The target is an endonuclease/exonuclease/phosphatase family protein from Actinomycetes, and the binder is a nanobody.

Target sequence, numbered sequentially from its first residue: MGFTATATTANSVTTSGGVAQLTYNPGRIAPSNSAWSASRKPLAAEFTFGGEKFFLIANHFVSKGEDYSLHSQYQDPARASETQRTSQAAQVNSFTDSILAAQSTANVIVLGDLNDYQFSTTLSTLEGGVLTDLVDTLPASQQYTYVYDGNSQVLDHTLVSSAITSYDYDIVHINSEFPDQTSDHDPQVVRITP

Starting nanobody sequence, numbered the same way and not by an antibody scheme: QVQLVESGGGLVRPGGSLRLSCAASGSISSFYGMGWYRQAPGKQRELVARIKSDGYTNYADSVKGRFTISRDNAKNAVYLQMNSLKPEDTAVYYCNAYIPKVRNGNYWGQGTQVTVSS

Every structure described here is a computed model, and every reported effect on binding comes from a computational interface score, not from an experiment.

## Step 1: Arg50 to Ser and Tyr98 to Phe

On this prediction, Arg50 to Ser together with Tyr98 to Phe would make binding weaker, so the starting design remained the incumbent. Arg50, in CDR2, had formed a salt bridge with the target's Asp97 and a side-chain hydrogen bond to the backbone of its Gly128. Tyr98, in CDR3, had hydrogen-bonded through its side chain to the backbone of the target's Ser124 and packed against Gly128 and Gly129. The model gave no reliable placement for either replacement. A likely reason is lost polar chemistry: serine has no charge to offer Asp97, and phenylalanine has no hydroxyl. The two effects cannot be separated here.

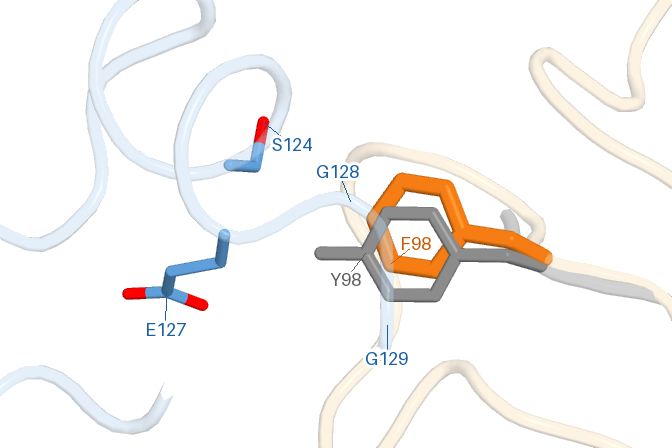
Close-up of Tyr98 to Phe laid onto the earlier design's pose, with the old side chain gray, the new one orange and target residues Ser124, Glu127, Gly128 and Gly129 blue. Only one of the repeated predictions is pictured each time, with dashes for its possible hydrogen bonds; the discussion ignores those that don't recur across predictions.

## Step 2: Tyr59 to Asn and Tyr98 to Arg

Following Tyr59 to Asn and Tyr98 to Arg, predicted binding to the target was reduced, and neither mutation was kept. Tyr59, at the end of CDR2, had made only a marginal contact with the target's Ala101. Tyr98 had more to lose: its hydrogen bond to the backbone of Ser124 and its packing on the target's two glycines, 128 and 129. Neither new residue could be positioned with confidence. Arginine is polar enough to hydrogen-bond but has no aromatic ring, which may be what this glycine surface missed, although Tyr59 to Asn could have contributed.

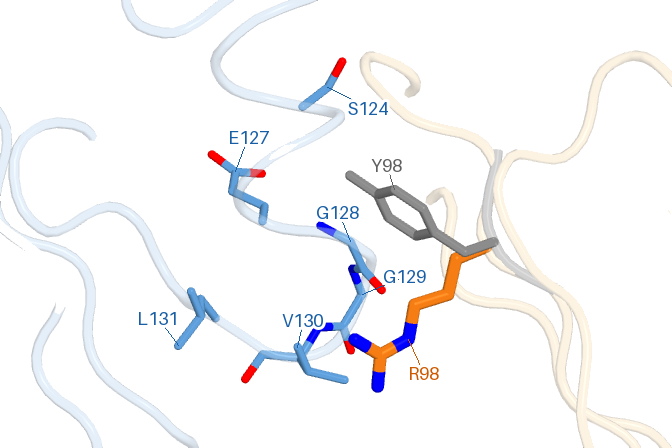
Close-up of Tyr98 to Arg laid onto the earlier design's pose, with target residues Ser124, Glu127, Gly128, Gly129, Val130 and Leu131.

## Step 3: Tyr98 to Trp and Pro100 to Arg

With Tyr98 to Trp and Pro100 to Arg applied, binding to the target is presumably reduced, and the incumbent stayed as it was. Both positions lie in CDR3 and both had met the target's Ser124, Tyr98 through its hydrogen bond and Pro100 by packing. The model did not settle on a dependable position for either new side chain. Tryptophan keeps an aromatic ring but is larger than tyrosine and lacks its hydroxyl, so a ring alone may not be enough at position 98. The long, charged arginine in place of a compact proline is an equally possible cause.

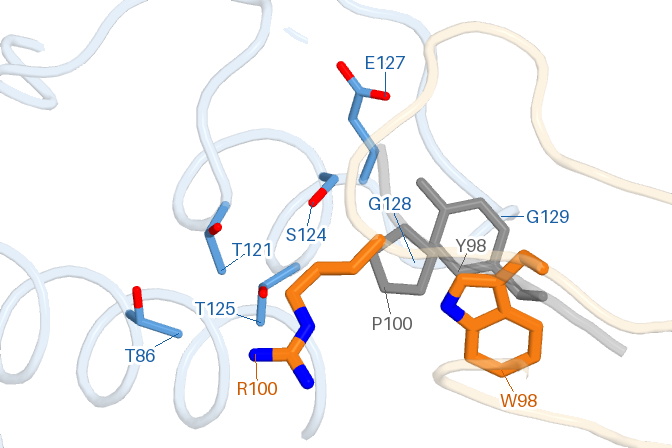
Close-up of Tyr98 to Trp and Pro100 to Arg, with target residues Thr86, Thr121, Ser124, Thr125, Glu127, Gly128 and Gly129.

## Step 4: Asn58 to Val

On this prediction, Asn58 to Val would make binding much stronger, and the mutation was carried forward into a new incumbent. Asn58, in CDR2, had packed on the target's Asp97. Valine kept that contact and added one with the target's Ala101. The probable reason is polarity: a nonpolar side chain suits the neighboring alanine better than an amide does. Because this was the only change, the whole predicted gain belongs to it.

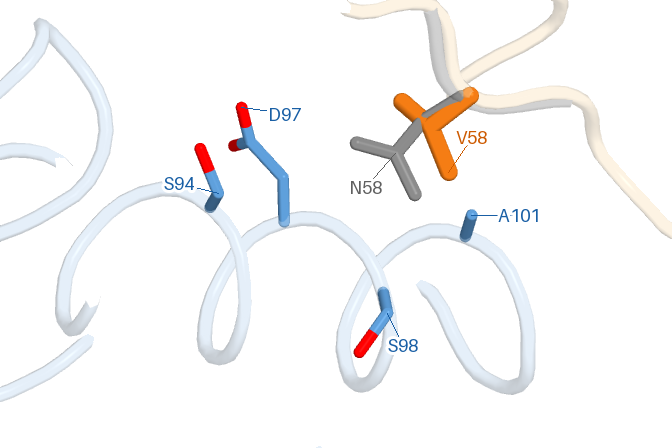
Close-up of Asn58 to Val, with target residues Ser94, Asp97, Ser98 and Ala101.

## Step 5: Tyr32 to Trp and Ser53 to Asp

Following Tyr32 to Trp and Ser53 to Asp, predicted binding to the target was enhanced, and both mutations joined the incumbent. In CDR1, Tyr32 had hydrogen-bonded to the target's Asn93 and packed on Thr125 and Gly128. Trp32 gave up the hydrogen bond but packed on Asn93, Thr125 and Gly128, and reached Ala90 as well. Its larger aromatic surface plausibly repaid the lost bond. Position 53, in CDR2, made no lasting contact with the target before or after, so the contacts say nothing about what aspartate contributed. Elsewhere, Arg50 gained packing on Asp97, and Val58 gained packing on the target's Ser98.

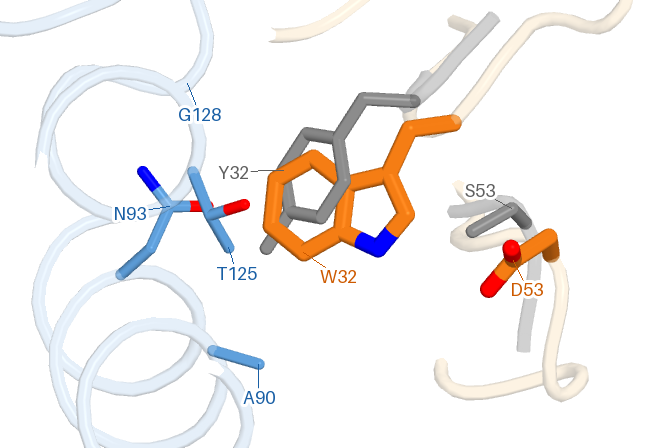
Close-up of Tyr32 to Trp and Ser53 to Asp, with target residues Ala90, Asn93, Thr125 and Gly128.

## Step 6: Lys52 to Phe and Tyr56 to Phe

With Lys52 to Phe and Tyr56 to Phe applied, binding to the target is presumably much reduced, and both mutations were dropped. Both residues sit in CDR2. Lys52 had formed a salt bridge with the target's Asp97 and hydrogen bonds to Asn93 and Ser94, while Tyr56 had packed on Ser94 and hydrogen-bonded to its backbone. With phenylalanine at both places, the model offered no trustworthy arrangement. The loss of Lys52's positive charge opposite an aspartate is the likeliest cost, though the pair was not tested separately.

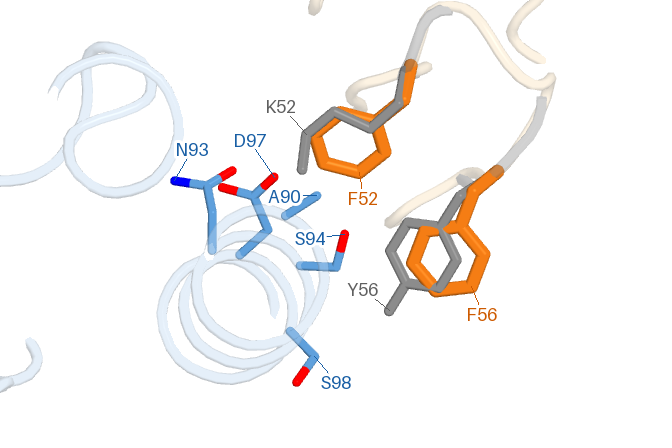
Close-up of Lys52 to Phe and Tyr56 to Phe laid onto the earlier design's pose, with target residues Ala90, Asn93, Ser94, Asp97 and Ser98.

## Step 7: Lys52 to Tyr and Lys101 to Thr

On this prediction, Lys52 to Tyr with Lys101 to Thr would make binding much weaker, and the incumbent was retained. Tyr52 packed on the target's Ser94 and hydrogen-bonded to Asp97, but an uncharged residue cannot replace a salt bridge. In CDR3, Lys101 had packed on the target's Ser120 and Thr121, and its backbone had hydrogen-bonded to Ser124. Thr101 kept only a faint contact with Thr121. Pro100 picked up a backbone hydrogen bond to Ser124 and packing on Thr125, which evidently did not make up the difference. Either mutation could account for the loss.

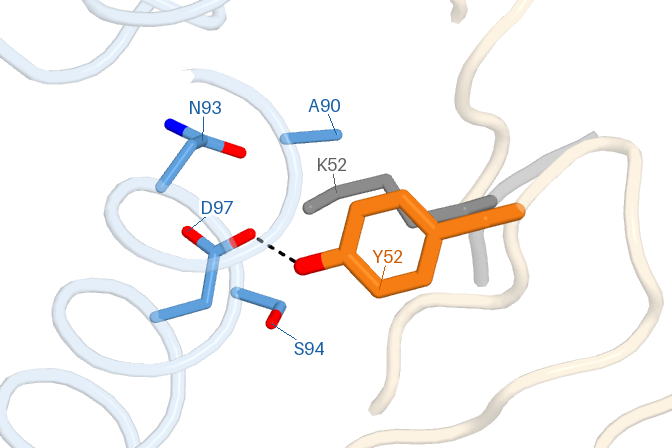
Close-up of Lys52 to Tyr, with target residues Ala90, Asn93, Ser94 and Asp97.

## Step 8: Val58 to Asn and Tyr98 to Phe

Following Val58 to Asn and Tyr98 to Phe, predicted binding to the target was greatly reduced, and the incumbent kept both original residues. Val58 had packed on the target's Asp97, Ser98 and Ala101. Tyr98 had retained its hydrogen bond to the backbone of Ser124 and its packing on Ser124, Gly128 and Gly129. Neither replacement settled into a reliable pose. Restoring the polar asparagine undid a change that had helped by itself, so it probably explains part of the drop. How much phenylalanine added is unknown.

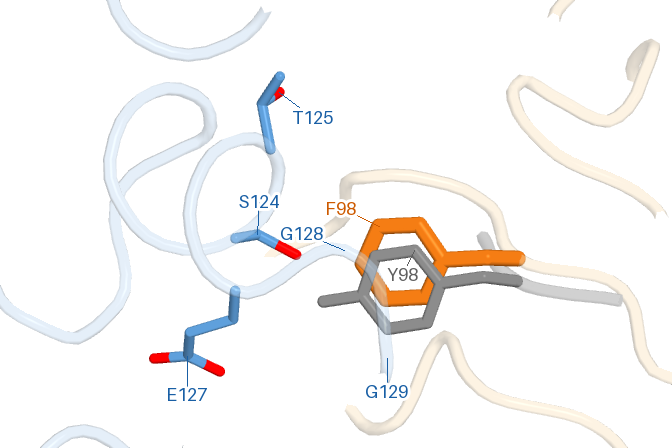
Close-up of Tyr98 to Phe, with target residues Ser124, Thr125, Glu127, Gly128 and Gly129.

## Step 9: Arg50 to Tyr and Asn106 to Ser

With Arg50 to Tyr and Asn106 to Ser applied, binding to the target is presumably much reduced, and neither was adopted. Arg50 had packed on and formed a salt bridge with the target's Asp97, and had also hydrogen-bonded to the backbone of Gly128. Asn106, in CDR3, had packed on Gly129 and hydrogen-bonded to its backbone. The replacements had no well-defined positions in the model. Tyrosine is neutral, so the missing charge opposite Asp97 is a reasonable explanation, with an uncertain share due to Asn106 to Ser.

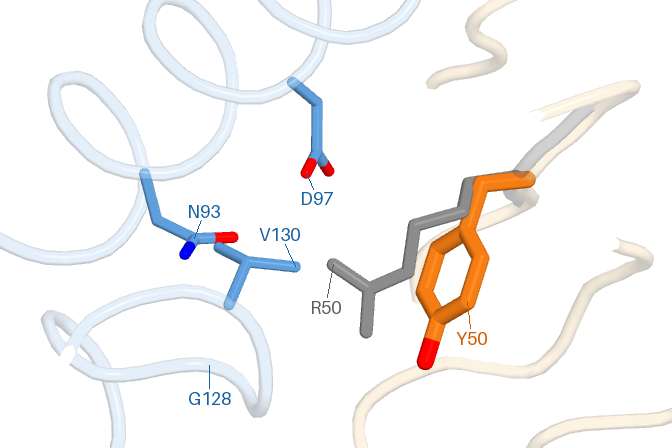
Close-up of Arg50 to Tyr laid onto the earlier design's pose, with target residues Asn93, Asp97, Gly128 and Val130.

## Step 10: Val58 to Asp and Pro100 to Ser

On this prediction, Val58 to Asp with Pro100 to Ser would make binding much weaker, and the incumbent was unchanged. Val58 had rested against the target's Asp97, Ser98 and Ala101, and Pro100 against its Ser124. Once more, the model placed neither new residue convincingly. Aspartate would bring a negative charge close to the target's own Asp97, where repulsion is expected. Pro100 to Ser may also have cost something, but this pairing cannot show how much.

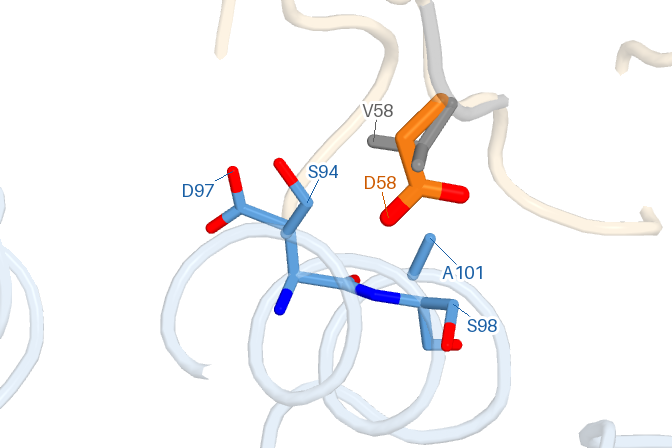
Close-up of Val58 to Asp laid onto the earlier design's pose, with target residues Ser94, Asp97, Ser98 and Ala101.

## Step 11: Tyr56 to Gly and Lys101 to Arg

Following Tyr56 to Gly and Lys101 to Arg, predicted binding to the target was greatly reduced, and both were discarded. Gly56 made no steady contact, so Tyr56's packing on the target's Ser94 and its hydrogen bond to that residue's backbone were both gone. Arg101 packed on and hydrogen-bonded to the target's Thr121 but lost the backbone hydrogen bond to Ser124. Trp32 also lost its contact with Ala90. Glycine has no side chain to cover the target, which probably mattered, though arginine's part remains open.

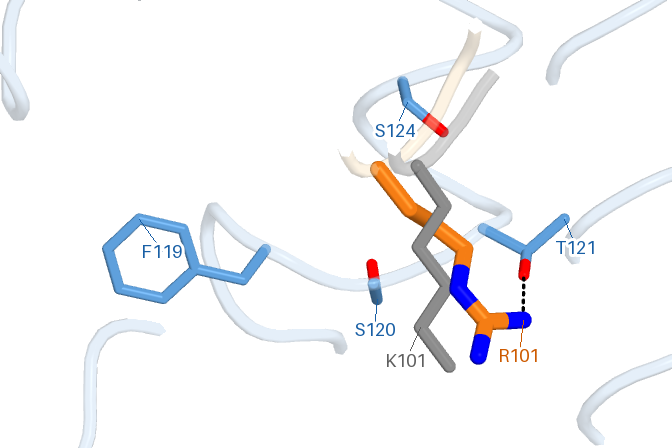
Close-up of Lys101 to Arg, with target residues Phe119, Ser120, Thr121 and Ser124.

## Step 12: Gly33 to Ala and Tyr56 to Trp

With Gly33 to Ala and Tyr56 to Trp applied, binding to the target is presumably enhanced, and both mutations entered the incumbent. Trp56 gave up Tyr56's hydrogen bond to the backbone of the target's Ser94 but still packed on Ser94 and added Asp97. A broader aromatic surface may have outweighed the lost bond. Position 33, in CDR1, touched nothing on the target in either form, so any benefit from alanine would have to be indirect. The gain came despite lost packing by Leu47 on Leu100 and by Asn106 on Gly129.

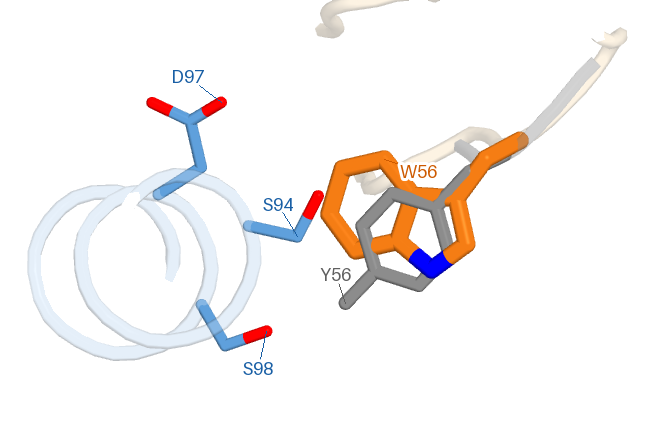
Close-up of Tyr56 to Trp, with target residues Ser94, Asp97 and Ser98.

## Step 13: Asn106 to His

On this prediction, Asn106 to His would make binding weaker, and asparagine was kept. In the incumbent, Asn106 had only a slight contact with the target's Gly129, and His106 had much the same. The one recorded loss was elsewhere, where Val58 no longer packed on Ala101. The local contacts therefore do not explain the result, although histidine alone was responsible for it.

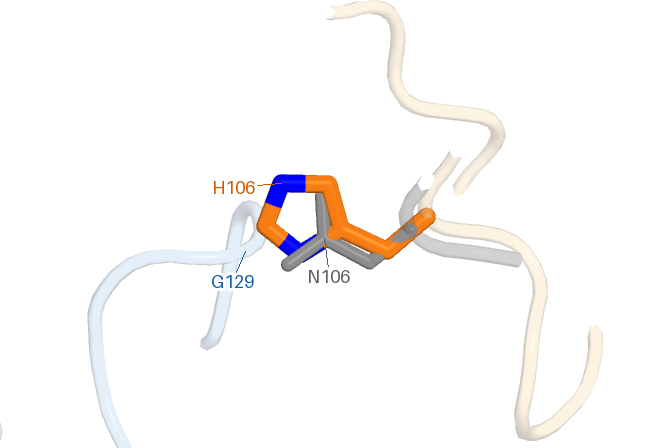
Close-up of Asn106 to His, with target residue Gly129.

## Step 14: Arg50 to Val

Following Arg50 to Val, predicted binding to the target was greatly reduced, and arginine stayed. It had supplied the salt bridge to the target's Asp97 and the hydrogen bond to the backbone of Gly128. Valine can make neither with its side chain, and the model found no dependable pose for it. With no other mutation present, the large predicted loss can be assigned to position 50, most simply to the missing charge and polarity.

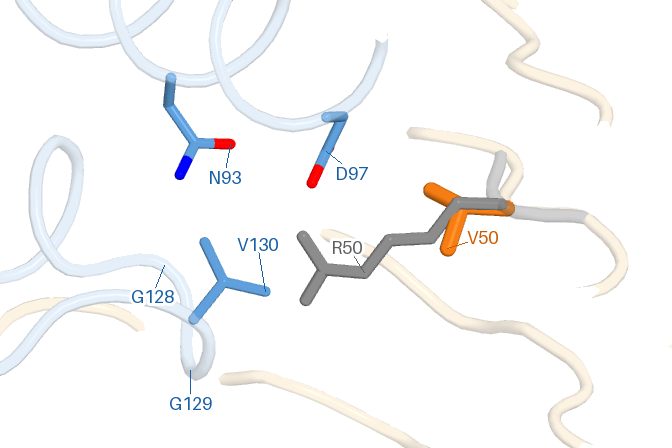
Close-up of Arg50 to Val laid onto the earlier design's pose, with target residues Asn93, Asp97, Gly128, Gly129 and Val130.

## Step 15: Arg50 to Lys and Val58 to Lys

With Arg50 to Lys and Val58 to Lys applied, binding to the target is presumably much reduced, and the incumbent held. Lys50 preserved the salt bridge with the target's Asp97 and packed on it, but the hydrogen bond to the backbone of Gly128 disappeared. Lys58 still packed on Ser98 and Ala101 but no longer on Asp97. A charged chain is a poor match for the nonpolar contact valine had made with Ala101, which may be part of the reason. The contribution of each lysine is unresolved.

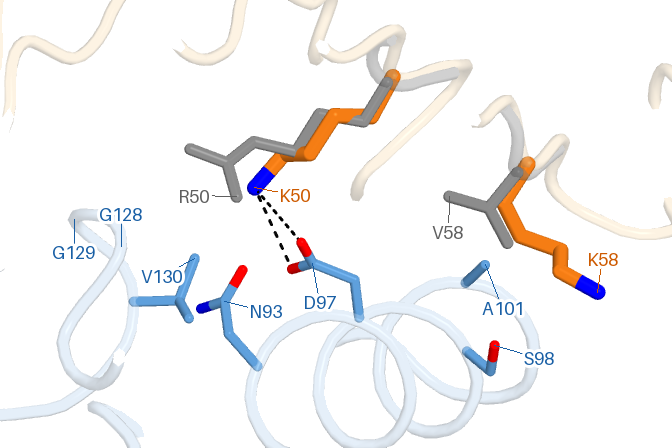
Close-up of Arg50 to Lys and Val58 to Lys, with target residues Asn93, Asp97, Ser98, Ala101, Gly128, Gly129 and Val130.

## Step 16: Tyr98 to Asp and Lys101 to Leu

On this prediction, Tyr98 to Asp with Lys101 to Leu would make binding much weaker, and neither mutation was retained. Asp98 packed only on the target's Gly128, losing Tyr98's contacts with Ser124 and Gly129. Leu101 had only light contacts with Phe119, Thr121 and Ser124, without the former backbone hydrogen bond to Ser124. Arg103 gained a salt bridge with the target's Asp136, yet the prediction still fell. The small, charged aspartate cannot replace an aromatic ring, a plausible cause that this pair leaves unproven.

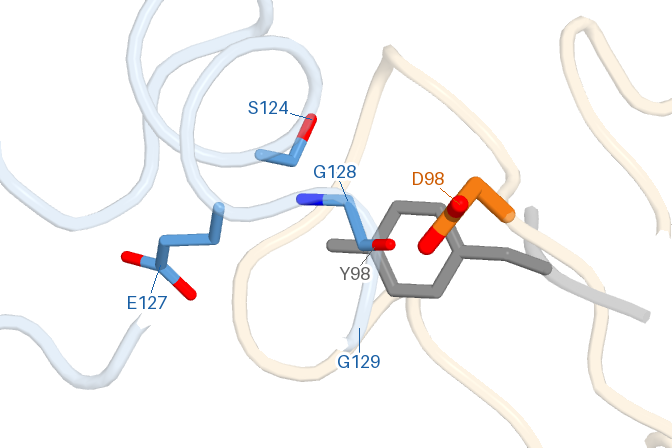
Close-up of Tyr98 to Asp, with target residues Ser124, Glu127, Gly128 and Gly129.

## Step 17: Lys101 to Leu

Following Lys101 to Leu, predicted binding to the target was essentially unaltered, and the incumbent kept its lysine. Leu101 packed on the target's Ser120, Thr121 and Ser124, and its backbone kept the hydrogen bond to Ser124. Lysine's charge therefore seems dispensable here, presumably because it had no charged partner on the target. Since leucine alone was tolerated, the large loss when it accompanied Tyr98 to Asp points mainly to the aspartate.

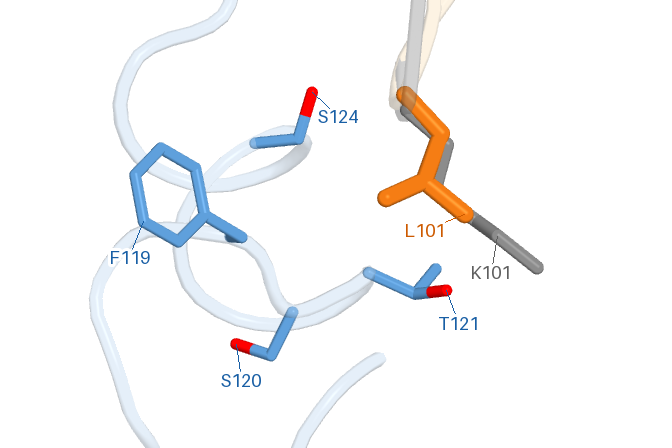
Close-up of Lys101 to Leu, with target residues Phe119, Ser120, Thr121 and Ser124.

## The best design and what the target wants

The best design overall was the incumbent from step 12, which carries Tyr32 to Trp, Gly33 to Ala, Ser53 to Asp, Tyr56 to Trp and Asn58 to Val and is predicted to bind far more strongly than the start: QVQLVESGGGLVRPGGSLRLSCAASGSISSFWAMGWYRQAPGKQRELVARIKDDGWTVYADSVKGRFTISRDNAKNAVYLQMNSLKPEDTAVYYCNAYIPKVRNGNYWGQGTQVTVSS

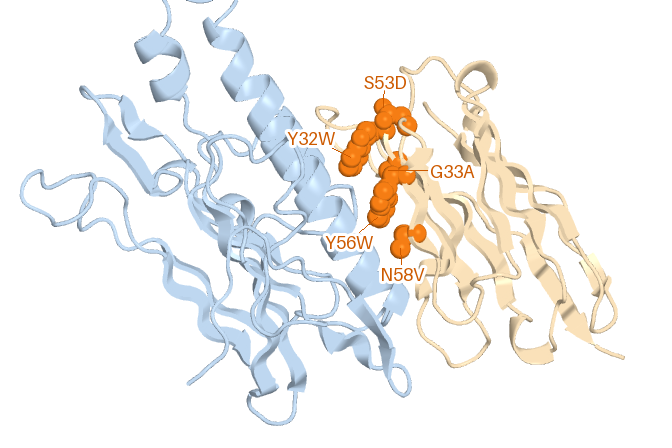
The whole final complex, with the target pale blue, the binder pale orange and the side chains that differ from the start shown as orange spheres.

The predictions favor a positively charged CDR2 facing the target's Asp97. Arg50 is the best supported position: valine alone was costly there, and serine, tyrosine and lysine all appeared in losing pairs. The lysine result hints that charge alone may not suffice. Lys52 also appears valuable, since phenylalanine and tyrosine both accompanied large losses, but neither was tested alone.

Position 58 favors a compact nonpolar side chain against Asp97, Ser98 and Ala101. Valine's benefit was isolated, while asparagine, aspartate and lysine each featured in a losing pair. Broad aromatic residues are favored at 32, beside Ala90, Asn93 and Thr125, and at 56, beside Ser94 and Asp97, although each tryptophan arrived with a second mutation.

In CDR3, Tyr98 looks best left alone. Phenylalanine, arginine, tryptophan and aspartate all came with losses, which suggests that both its ring and its hydroxyl matter against Ser124, Gly128 and Gly129. Pro100 was replaced only in losing pairs, so keeping it is merely the cautious choice. Position 101 tolerates leucine, and its backbone hydrogen bond to Ser124 may matter more than its charge. Asn106 is better kept than changed to histidine, for reasons the contacts do not reveal.

What the predictions advise against is removing positive charge near Asp97, placing negative charge beside it at position 58, or stripping the aromatic ring from position 98.